Scientist: The target is a DUF3316 domain-containing protein from Vibrionales, with this sequence: MKLLSMMTVIATTSLFSFQAMGSGVYHRAAVESKIFKGDVVASQSQAYESGKQIWMEINGKSSYELSKILPQASEKVDVRSFEIRNGSIKVKETMNSSGEINFVPMVKVDFKYNYRPSF

The starting nanobody, numbered sequentially along its chain, is: QVQLVESGGGLVQAGGSLRLSCGASGTTSNILSMGWYRQASGKQRELVASIFLFGSTIYADSVKGRFTISRDNAKNTVYLQMNSLKPEDTAVYYCKAGQPGPGGLESYWGQGTQVTVSS

Computed backbone of the complex, before any changes:
């Protein structure tokens, strides 16, 4: 199995990314991704349509709203610095107990933000 | 916490019509998706219809042409117009709402409303 579609992307800090120092306390930058798993649907086309709707909703949110959805674990984040970079849709096939194949949209959202390290 | 309240279920003769309503409360955000699932006795819960914030819809094949889903985004309310009802439409109908959150896509379910179609 390639990249597992059930994986919650735990945002390991992108401390490897060198970023220009911002002003104030939010002097680190992160580039991360998160996977949003949609509902099981009966067809591949329904899964892609569902995935498109998920993407449009997330991509249309303000930086503040994104900061409540795309949390970095224990870091102090700048709620005004969130930006969506891009996204992608993959569809995972699943088998129910009756042996029927169903489909799950997996929407990967790539984003960036600034934060204050807690050490 | 999002709460969903269904109404409009009942007993109807085959060929008749019912309109289900489901209102969502407990959130100030727009809900990404709202929809209806049904569960007949002894069967698995299945999607009936879903409608997204931006207007896209998904229908089960068994209800296409007979059922119409719509939503009023200002009221966070979804409606299911059910026409040409058949005995096989008999089930408990559940409202479902979904929105992005810290844990991914978060789902909320109503308590269900009985629809019974007599021959």
């Amino acid at each position: 199995m390639k990249l597992l579609s059930m994986m919650t992307v735990i945002a390991t800090t992108s401390l490897f990314s060198f970023q220009a120092m911002g002003s104030g306390v939010y002097h680190r930058a992160a580039v991360e991704s998160k996977i949003f798993k949609g509902d099981v649907v009966a067809s591949q086309s329904q899964a892609y349509e569902s995935g498109k709707q998920i993407w449009m909703e997330i991509n249309g949110k303000s930086s503040y709203e994104l900061s409540k959805i795309l949390p970095q674990a224990s870091e102090k984040v700048d709620v005004r610095s969130f930006e969506i970079r891009n996204g992608s849709i993959k569809v995972k096939e699943t088998m129910n107990s009756s042996g029927e194949i169903n489909f799950v949209p997996m929407v990967k959202v790539d984003f960036k933000y600034n934060y204050r390290p807690s050490f | 916490q999002v709460q969903l309240v269904e109404s409009g279920g009942g007993l109807v003769q085959a060929g008749g019509s019912l309109r289900l309503s489901c209102g969502a409360s407990g959130t100030t955000s727009n809900i990404l998706s709202m929809g209806w699932y049904r569960q007949a006795s002894g069967k698995q819960r299945e999607l009936v219809a879903s409608i997204f914030l931006f207007g896209s819809t998904i229908y089960a094949d068994s209800v296409k042409g007979r059922f119409t889903i719509s939503r009023d985004n200002a009221k966070n309310t979804v409606y299911l117009q059910m026409n040409s009802l058949k005995p096989e439409d008999t089930a408990v109908y559940y409202c479902k709402a979904g929105q992005p959150g810290p844990g991914g896509l978060e789902s909320y379910w109503g308590q269900g409303t009985q629809v019974t179609v007599s021959s």

Colleague: All structures and binding outcomes here come from computed models of the complex rather than from measurement.

Scientist: How would you rate K96D+P100W as a first step?

Colleague: Most likely very harmful. Binder K96 forms a salt bridge with target D39, and binder P100 rests against target E57, I58 and K61. The variant has no reliable pose. Aspartate could repel D39 and tryptophan could be too bulky, but their effects can't be separated. The starting design remains the current lead.

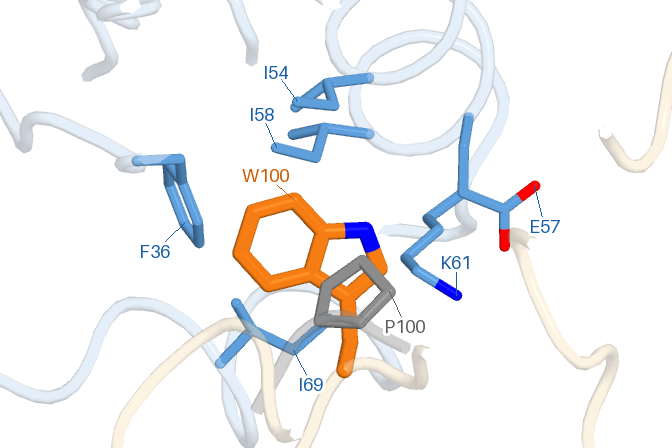
P100W is overlaid on the earlier pose near target F36, E57, I58 and K61, with the old side chain gray, the new one orange and target residues blue. Each close-up shows one of several predicted models, with close polar atoms joined by dashes; the description keeps to bonds found in a majority of the models.

Scientist: Is the binder improved by I58M+L105D?

Colleague: It appears not; predicted binding worsens greatly. Binder I58 lies against target Q46, and binder L105 against target F36 and I54. The variant can't be placed with confidence, but putting a charge beside those two hydrophobic residues is plausibly costly.

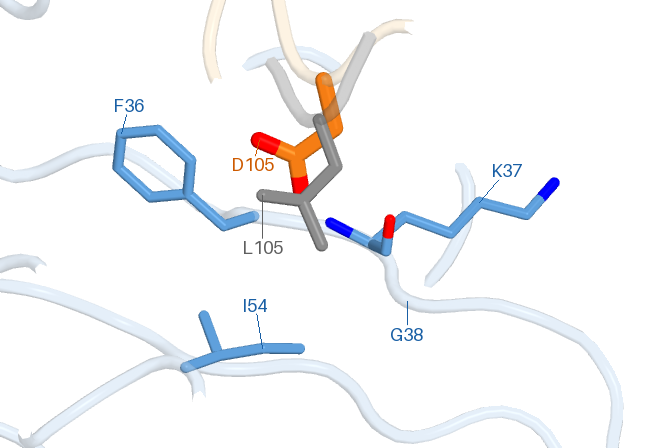
L105D is overlaid on the earlier pose beside target F36 and I54.

Scientist: Explain what P100L+G101S does to binding.

Colleague: It enhances predicted binding. In CDR3, L100 keeps proline's contact with target I58 and trades target E57 and K61 for F36 and I69, a hydrophobic group that should suit leucine. Binder S101, like the glycine, only grazes the target. The pose also shifts: binder N30 gains a hydrogen bond to target K61, and binder Y37 to the target V40 backbone, while binder L105 leaves F36. Both mutations enter the current lead.

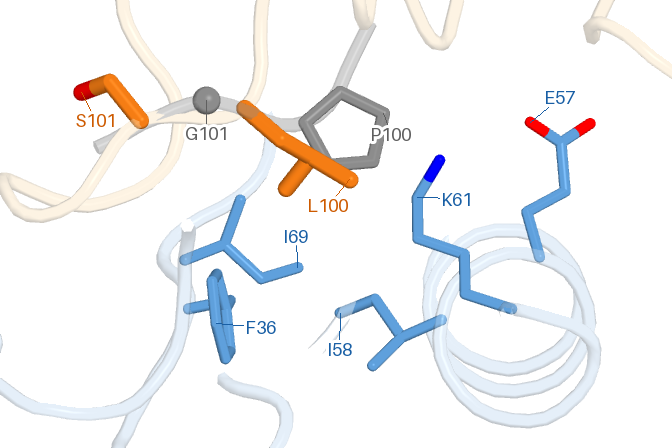
P100L+G101S is shown with target F36, E57, I58, K61 and I69.

Scientist: Should F54L+I58D bind worse than the current lead?

Colleague: Yes, it is predicted to. In CDR2, position 54 moves from target E57 to Q53 and M56. Binder D58 gives up target E49 and S50 for V41 and A42, hydrogen-bonding to the latter's backbone. The shifted pose breaks the bonds just gained to target K61 and V40, which may outweigh the new contacts.

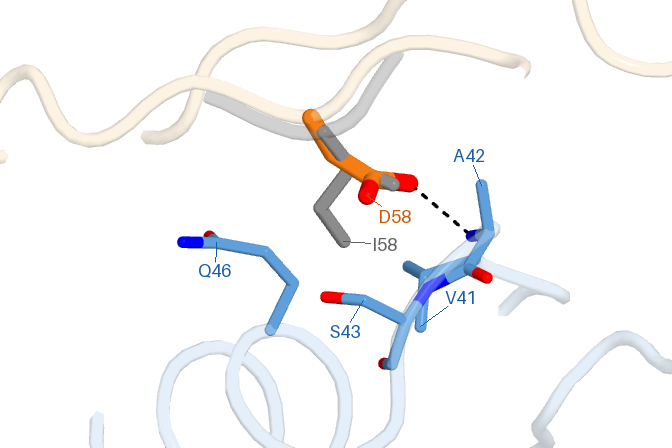
I58D is shown near target V41, A42 and Q46, with the old binder overlaid on the new pose.

Scientist: Would L53Y+S56G count as affinity-maturing?

Colleague: Yes, predicted affinity rises. Y53 in CDR2 keeps leucine's backbone hydrogen bond to target E57, while binder G56 loses serine's hydrogen bond and packing with target Q53. These contacts don't explain the gain, though glycine might let the loop settle more comfortably. Both mutations are carried forward.

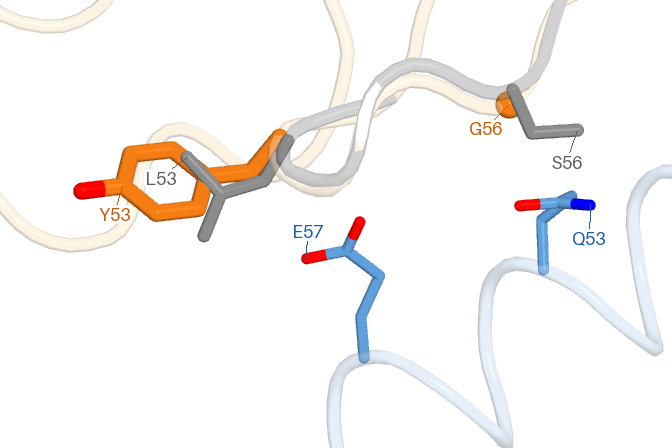
L53Y+S56G is shown with target Q53 and E57.

Scientist: Does G56S+P102L leave binding unchanged?

Colleague: No, modelled binding goes down. The restored binder S56 meets target Q53 and hydrogen-bonds to target E49. In CDR3, L102 keeps the backbone bond to target K34 and adds packing against target K68, I69 and P71. The extra contacts don't account for the decline; losing proline's rigidity might.

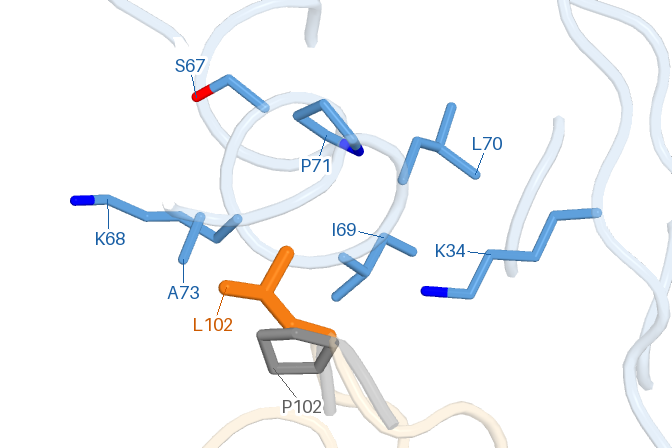
P102L is shown with target K34, K68, I69 and P71.

Scientist: How do you rate Y53D+Y59S?

Colleague: Harmful, by the predictions. These CDR2 positions keep their backbone hydrogen bonds, to target E57 and Q46 respectively. However, binder D53 brings a negative charge close to E57. Repulsion is a reasonable explanation, although removing either aromatic ring could also matter.

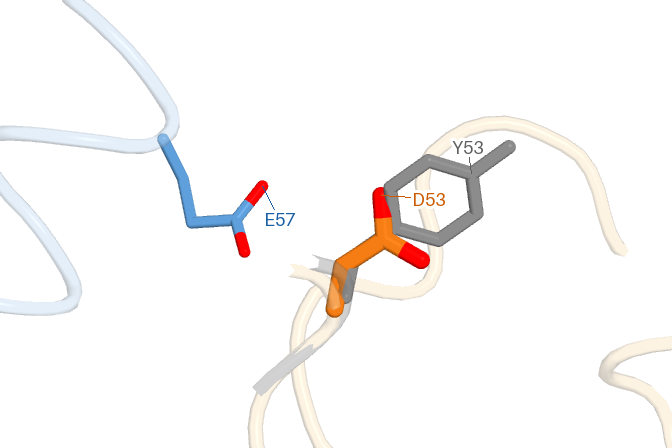
Y53D is shown beside target E57.

Scientist: Does N30T+G104R improve the binder?

Colleague: Apparently not; computed binding is far worse. In CDR1, T30 loses asparagine's hydrogen bond to target K61. In CDR3, R104 only brushes target F36, much as glycine does, and nearby P102 loses its backbone bond to target K34. A new backbone bond between binder G103 and target I69 seems too little compensation.

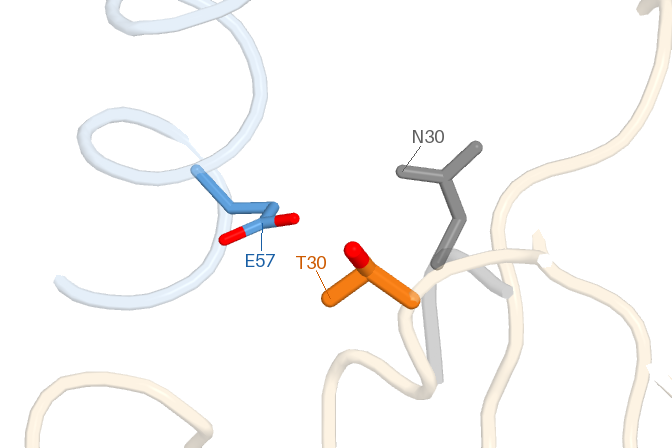
N30T is shown near target E57, with the old binder overlaid on the new pose.

Scientist: What does F54Y+G56I do to binding?

Colleague: It severely impairs predicted binding. Binder F54 packs against target E57 and bonds to it through the backbone, whereas Y54 holds no stable contact. Binder I56 gains packing against target E49 and Q53, but binder N30 loses target K61. The added bulk may unseat this part of the interface.

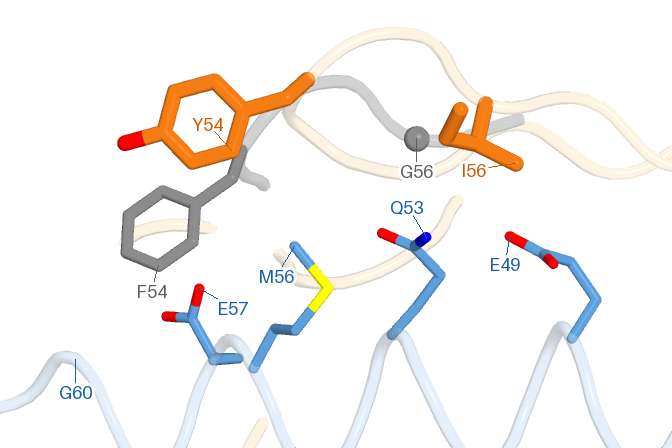
F54Y+G56I is shown with target E49, Q53, M56 and E57.

Scientist: In deciding what to keep, should we expect G55D+I58L to bind worse than the current lead?

Colleague: No, it is predicted to bind about the same. Binder G55 scarcely reaches target E57, and D55 has no lasting contact, which may be why its charge is tolerated. Binder L58 retains target E49 and S50 but loses Q46. With no clear gain, the current lead stays.

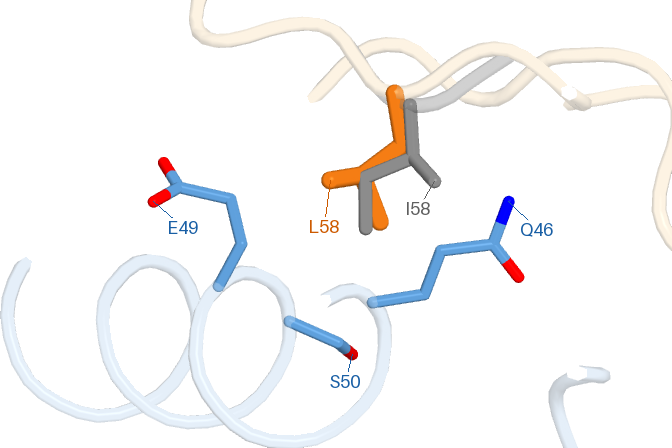
I58L is shown with target Q46, E49 and S50.

Scientist: Is Y53F+L105W an affinity-maturing step?

Colleague: No, it erodes predicted affinity. Binder F53 preserves the backbone bond to target E57. Binder W105 keeps target I54, spreads across target K37, G38 and D39, and hydrogen-bonds to D39. Meanwhile binder L32 loses I54, so the large ring may displace its neighbours, though the missing tyrosine hydroxyl could contribute.

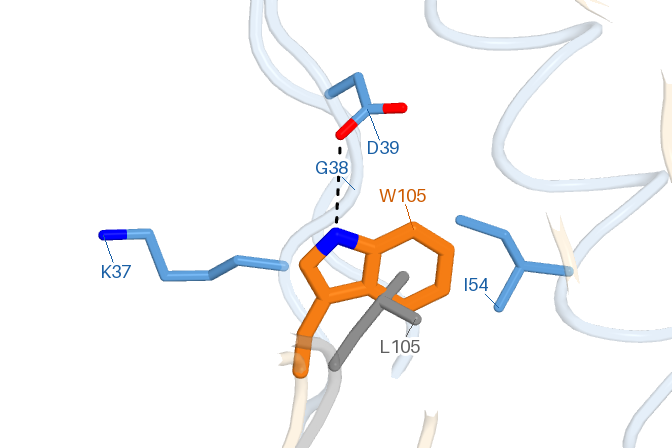
L105W is shown with target K37, G38, D39 and I54.

Scientist: Is binding unchanged by L32I+S33R?

Colleague: No, computed binding goes up. In CDR1, S33 hardly reaches target D39, but the longer, positive R33 packs against it and forms a salt bridge. Binder Y37 also gains a hydrogen bond to D39. Binder I32 keeps target E57 and lets go of I54. Charge pairing is the likeliest reason, though this step doesn't isolate it. Both mutations join the current lead.

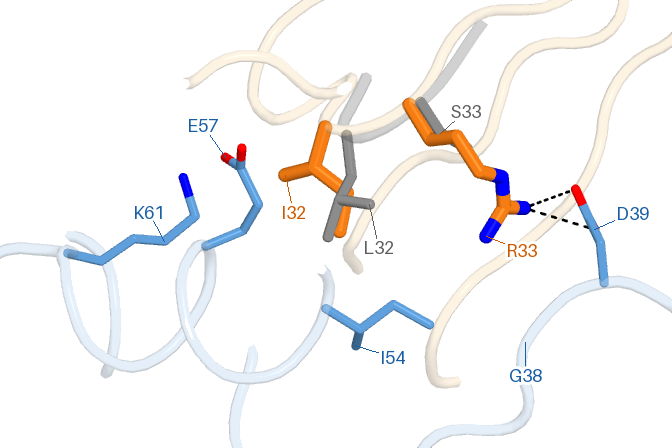
L32I+S33R is shown with target D39, I54 and E57.

Scientist: Rate P102L+L105T as a modification.

Colleague: Most likely harmful. Binder L102 again keeps its bond to target K34 and adds target K68, I69 and P71. Binder T105 exchanges packing against target I54 for a hydrogen bond to the target K37 backbone, perhaps a poor substitute for hydrophobic contact. Binder Y37 also switches from target D39 to the V40 backbone.

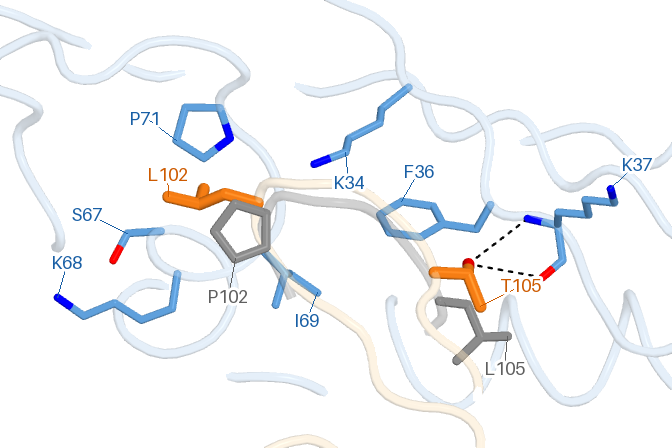
P102L+L105T is shown with target K34, K37, K68, I69 and P71.

Scientist: Is the current lead improved by L105T+S107E?

Colleague: It seems not; modelled binding weakens. Binder T105 makes the same trade of target I54 for K37. Further along CDR3, S107 only skims target D39, and E107 puts a like charge near it. Lost packing and repulsion could both contribute.

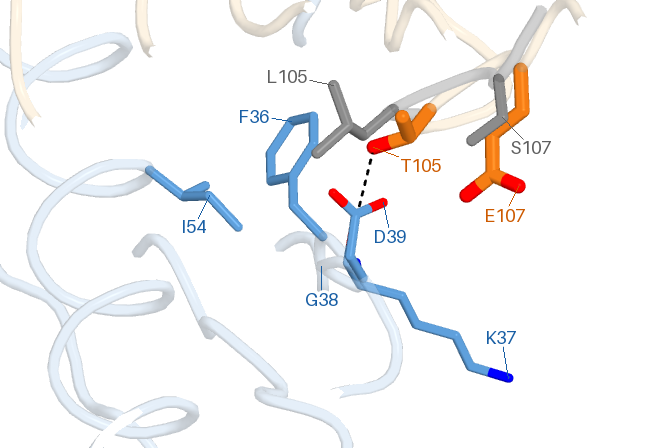
L105T+S107E is shown with target K37, D39 and I54.

Scientist: Explain the effect of I32Y+P102L.

Colleague: It is expected to impair binding greatly. Binder Y32 keeps target E57 and adds I54, while binder L102 adds target K68 and I69. Elsewhere, binder Y37 loses its bond to target D39, and binder F52 and Y53 both lose their hold on E57. The larger side chains may gain local contact at the expense of the overall fit.

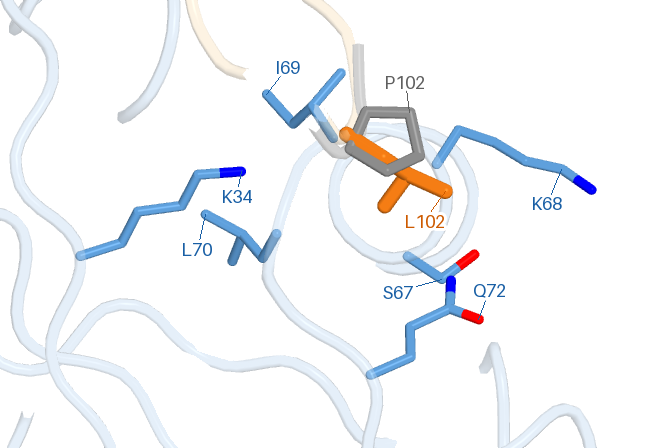
P102L is shown with target K34, K68 and I69.

Scientist: Should the L100W+L105F variant bind worse than the current lead?

Colleague: Yes, far worse in the predictions. Binder L100 nestles among target F36, I58, K61 and I69, and binder L105 rests on target I54. No dependable pose emerges with the aromatic replacements. They may be too large for these spaces, despite being hydrophobic.

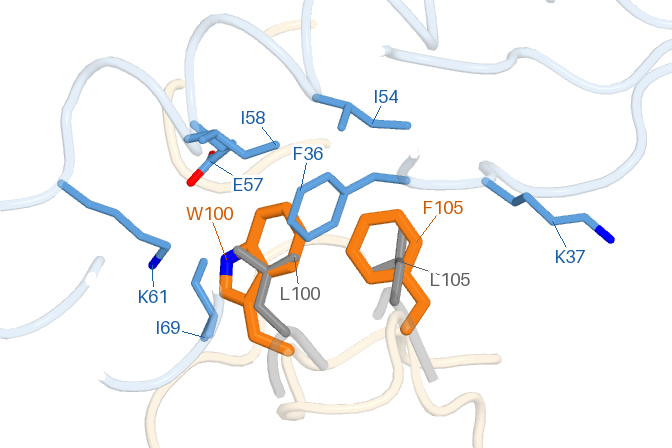
L100W+L105F is overlaid on the earlier pose near target F36, I54, I58 and I69.

Scientist: Would N30Y+I58Y mature affinity?

Colleague: No, predicted affinity falls sharply. Binder N30 hydrogen-bonds to target K61, and binder I58 lies along the target helix at Q46, E49 and S50. Tyrosine might overfill either site, but the variant's pose is too uncertain to tell.

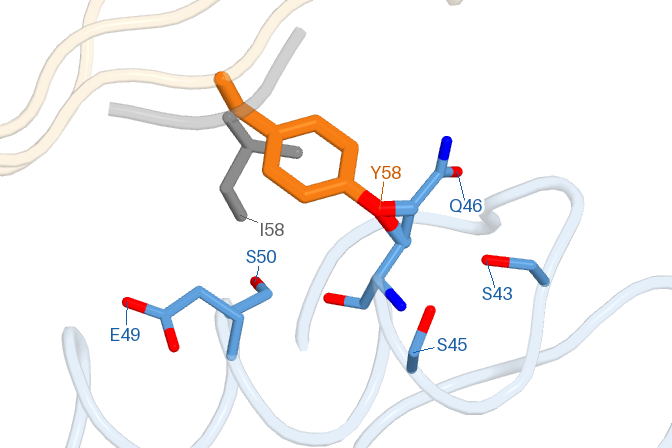
I58Y is overlaid on the earlier pose near target Q46, E49 and S50.

Scientist: Does G56P+L105G leave binding as it is?

Colleague: No, computed binding drops a long way. Binder P56 makes fuller contact with target Q53 than glycine does, but binder F54 loses target M56 and G60, suggesting that proline distorts CDR2. Binder G105 has no side chain to cover target I54, and binder Y37 loses its bond to target D39.

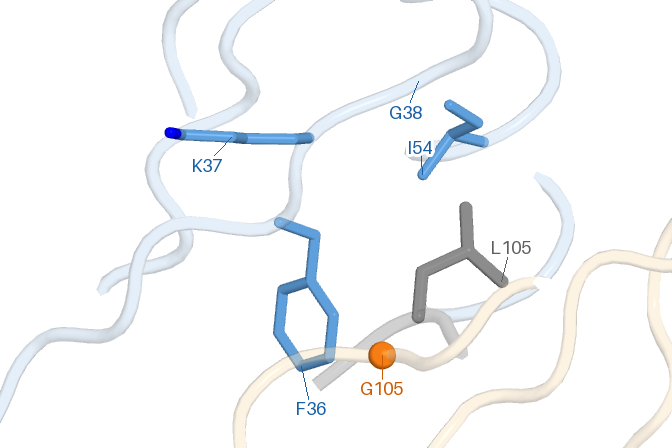
L105G is shown with target F36, K37, G38 and I54.

Scientist: How would you rate Y53L+L100P?

Colleague: Very harmful, most likely. Both mutations restore starting residues. Binder L53 keeps the backbone bond to target E57, while binder P100 holds target I58 and I69 but loses F36 and K61. Binder R33 also stops packing against target D39. This supports a role for leucine's reach at 100, without excluding one for tyrosine at 53.

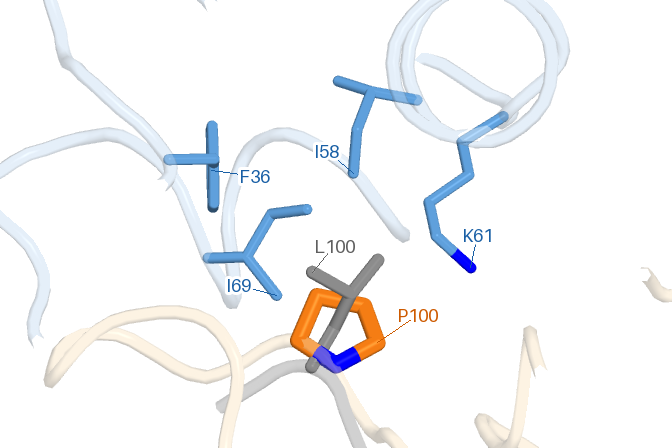
L100P is shown with target F36, I58, K61 and I69.

Scientist: Which design is best overall?

Colleague: The one combining P100L+G101S, L53Y+S56G and L32I+S33R. It has a confidently modelled interface and is predicted to bind far better than the start. Its sequence is: QVQLVESGGGLVQAGGSLRLSCGASGTTSNIIRMGWYRQASGKQRELVASIFYFGGTIYADSVKGRFTISRDNAKNTVYLQMNSLKPEDTAVYYCKAGQLSPGGLESYWGQGTQVTVSS

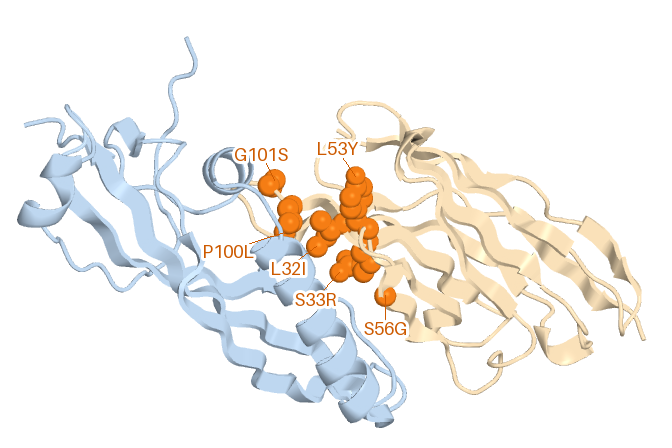
The whole final complex is shown with the target pale blue, the binder pale orange and the side chains that differ from the start as orange spheres.

Scientist: What does this target want from a binder?

Colleague: The predictions favor positive side chains around target D39, supplied by binder R33 and K96 and supported by a hydrogen bond from Y37. They also favor medium-sized aliphatic residues in CDR3, with L100 among target F36, I58, K61 and I69, and L105 against target I54.

Along the target's helical surface, they favor aromatic packing from binder F52 and F54, glycine at binder 56, and isoleucine or leucine at binder 58. Binder N30 offers a polar side chain to target K61. Backbone hydrogen bonds tie binder Y53 and F54 to target E57, binder Y59 to target Q46, and binder P102 to target K34.

They disfavor acidic residues close to target D39 or E57 and, in the binder, tryptophan at 100, leucine at 102 and every tested replacement of N30, F54 or L105. Because the mutations come in pairs, these individual preferences remain inferences. Added contacts often accompany weaker predicted binding, so the models favor matching charge and size while preserving the existing fit.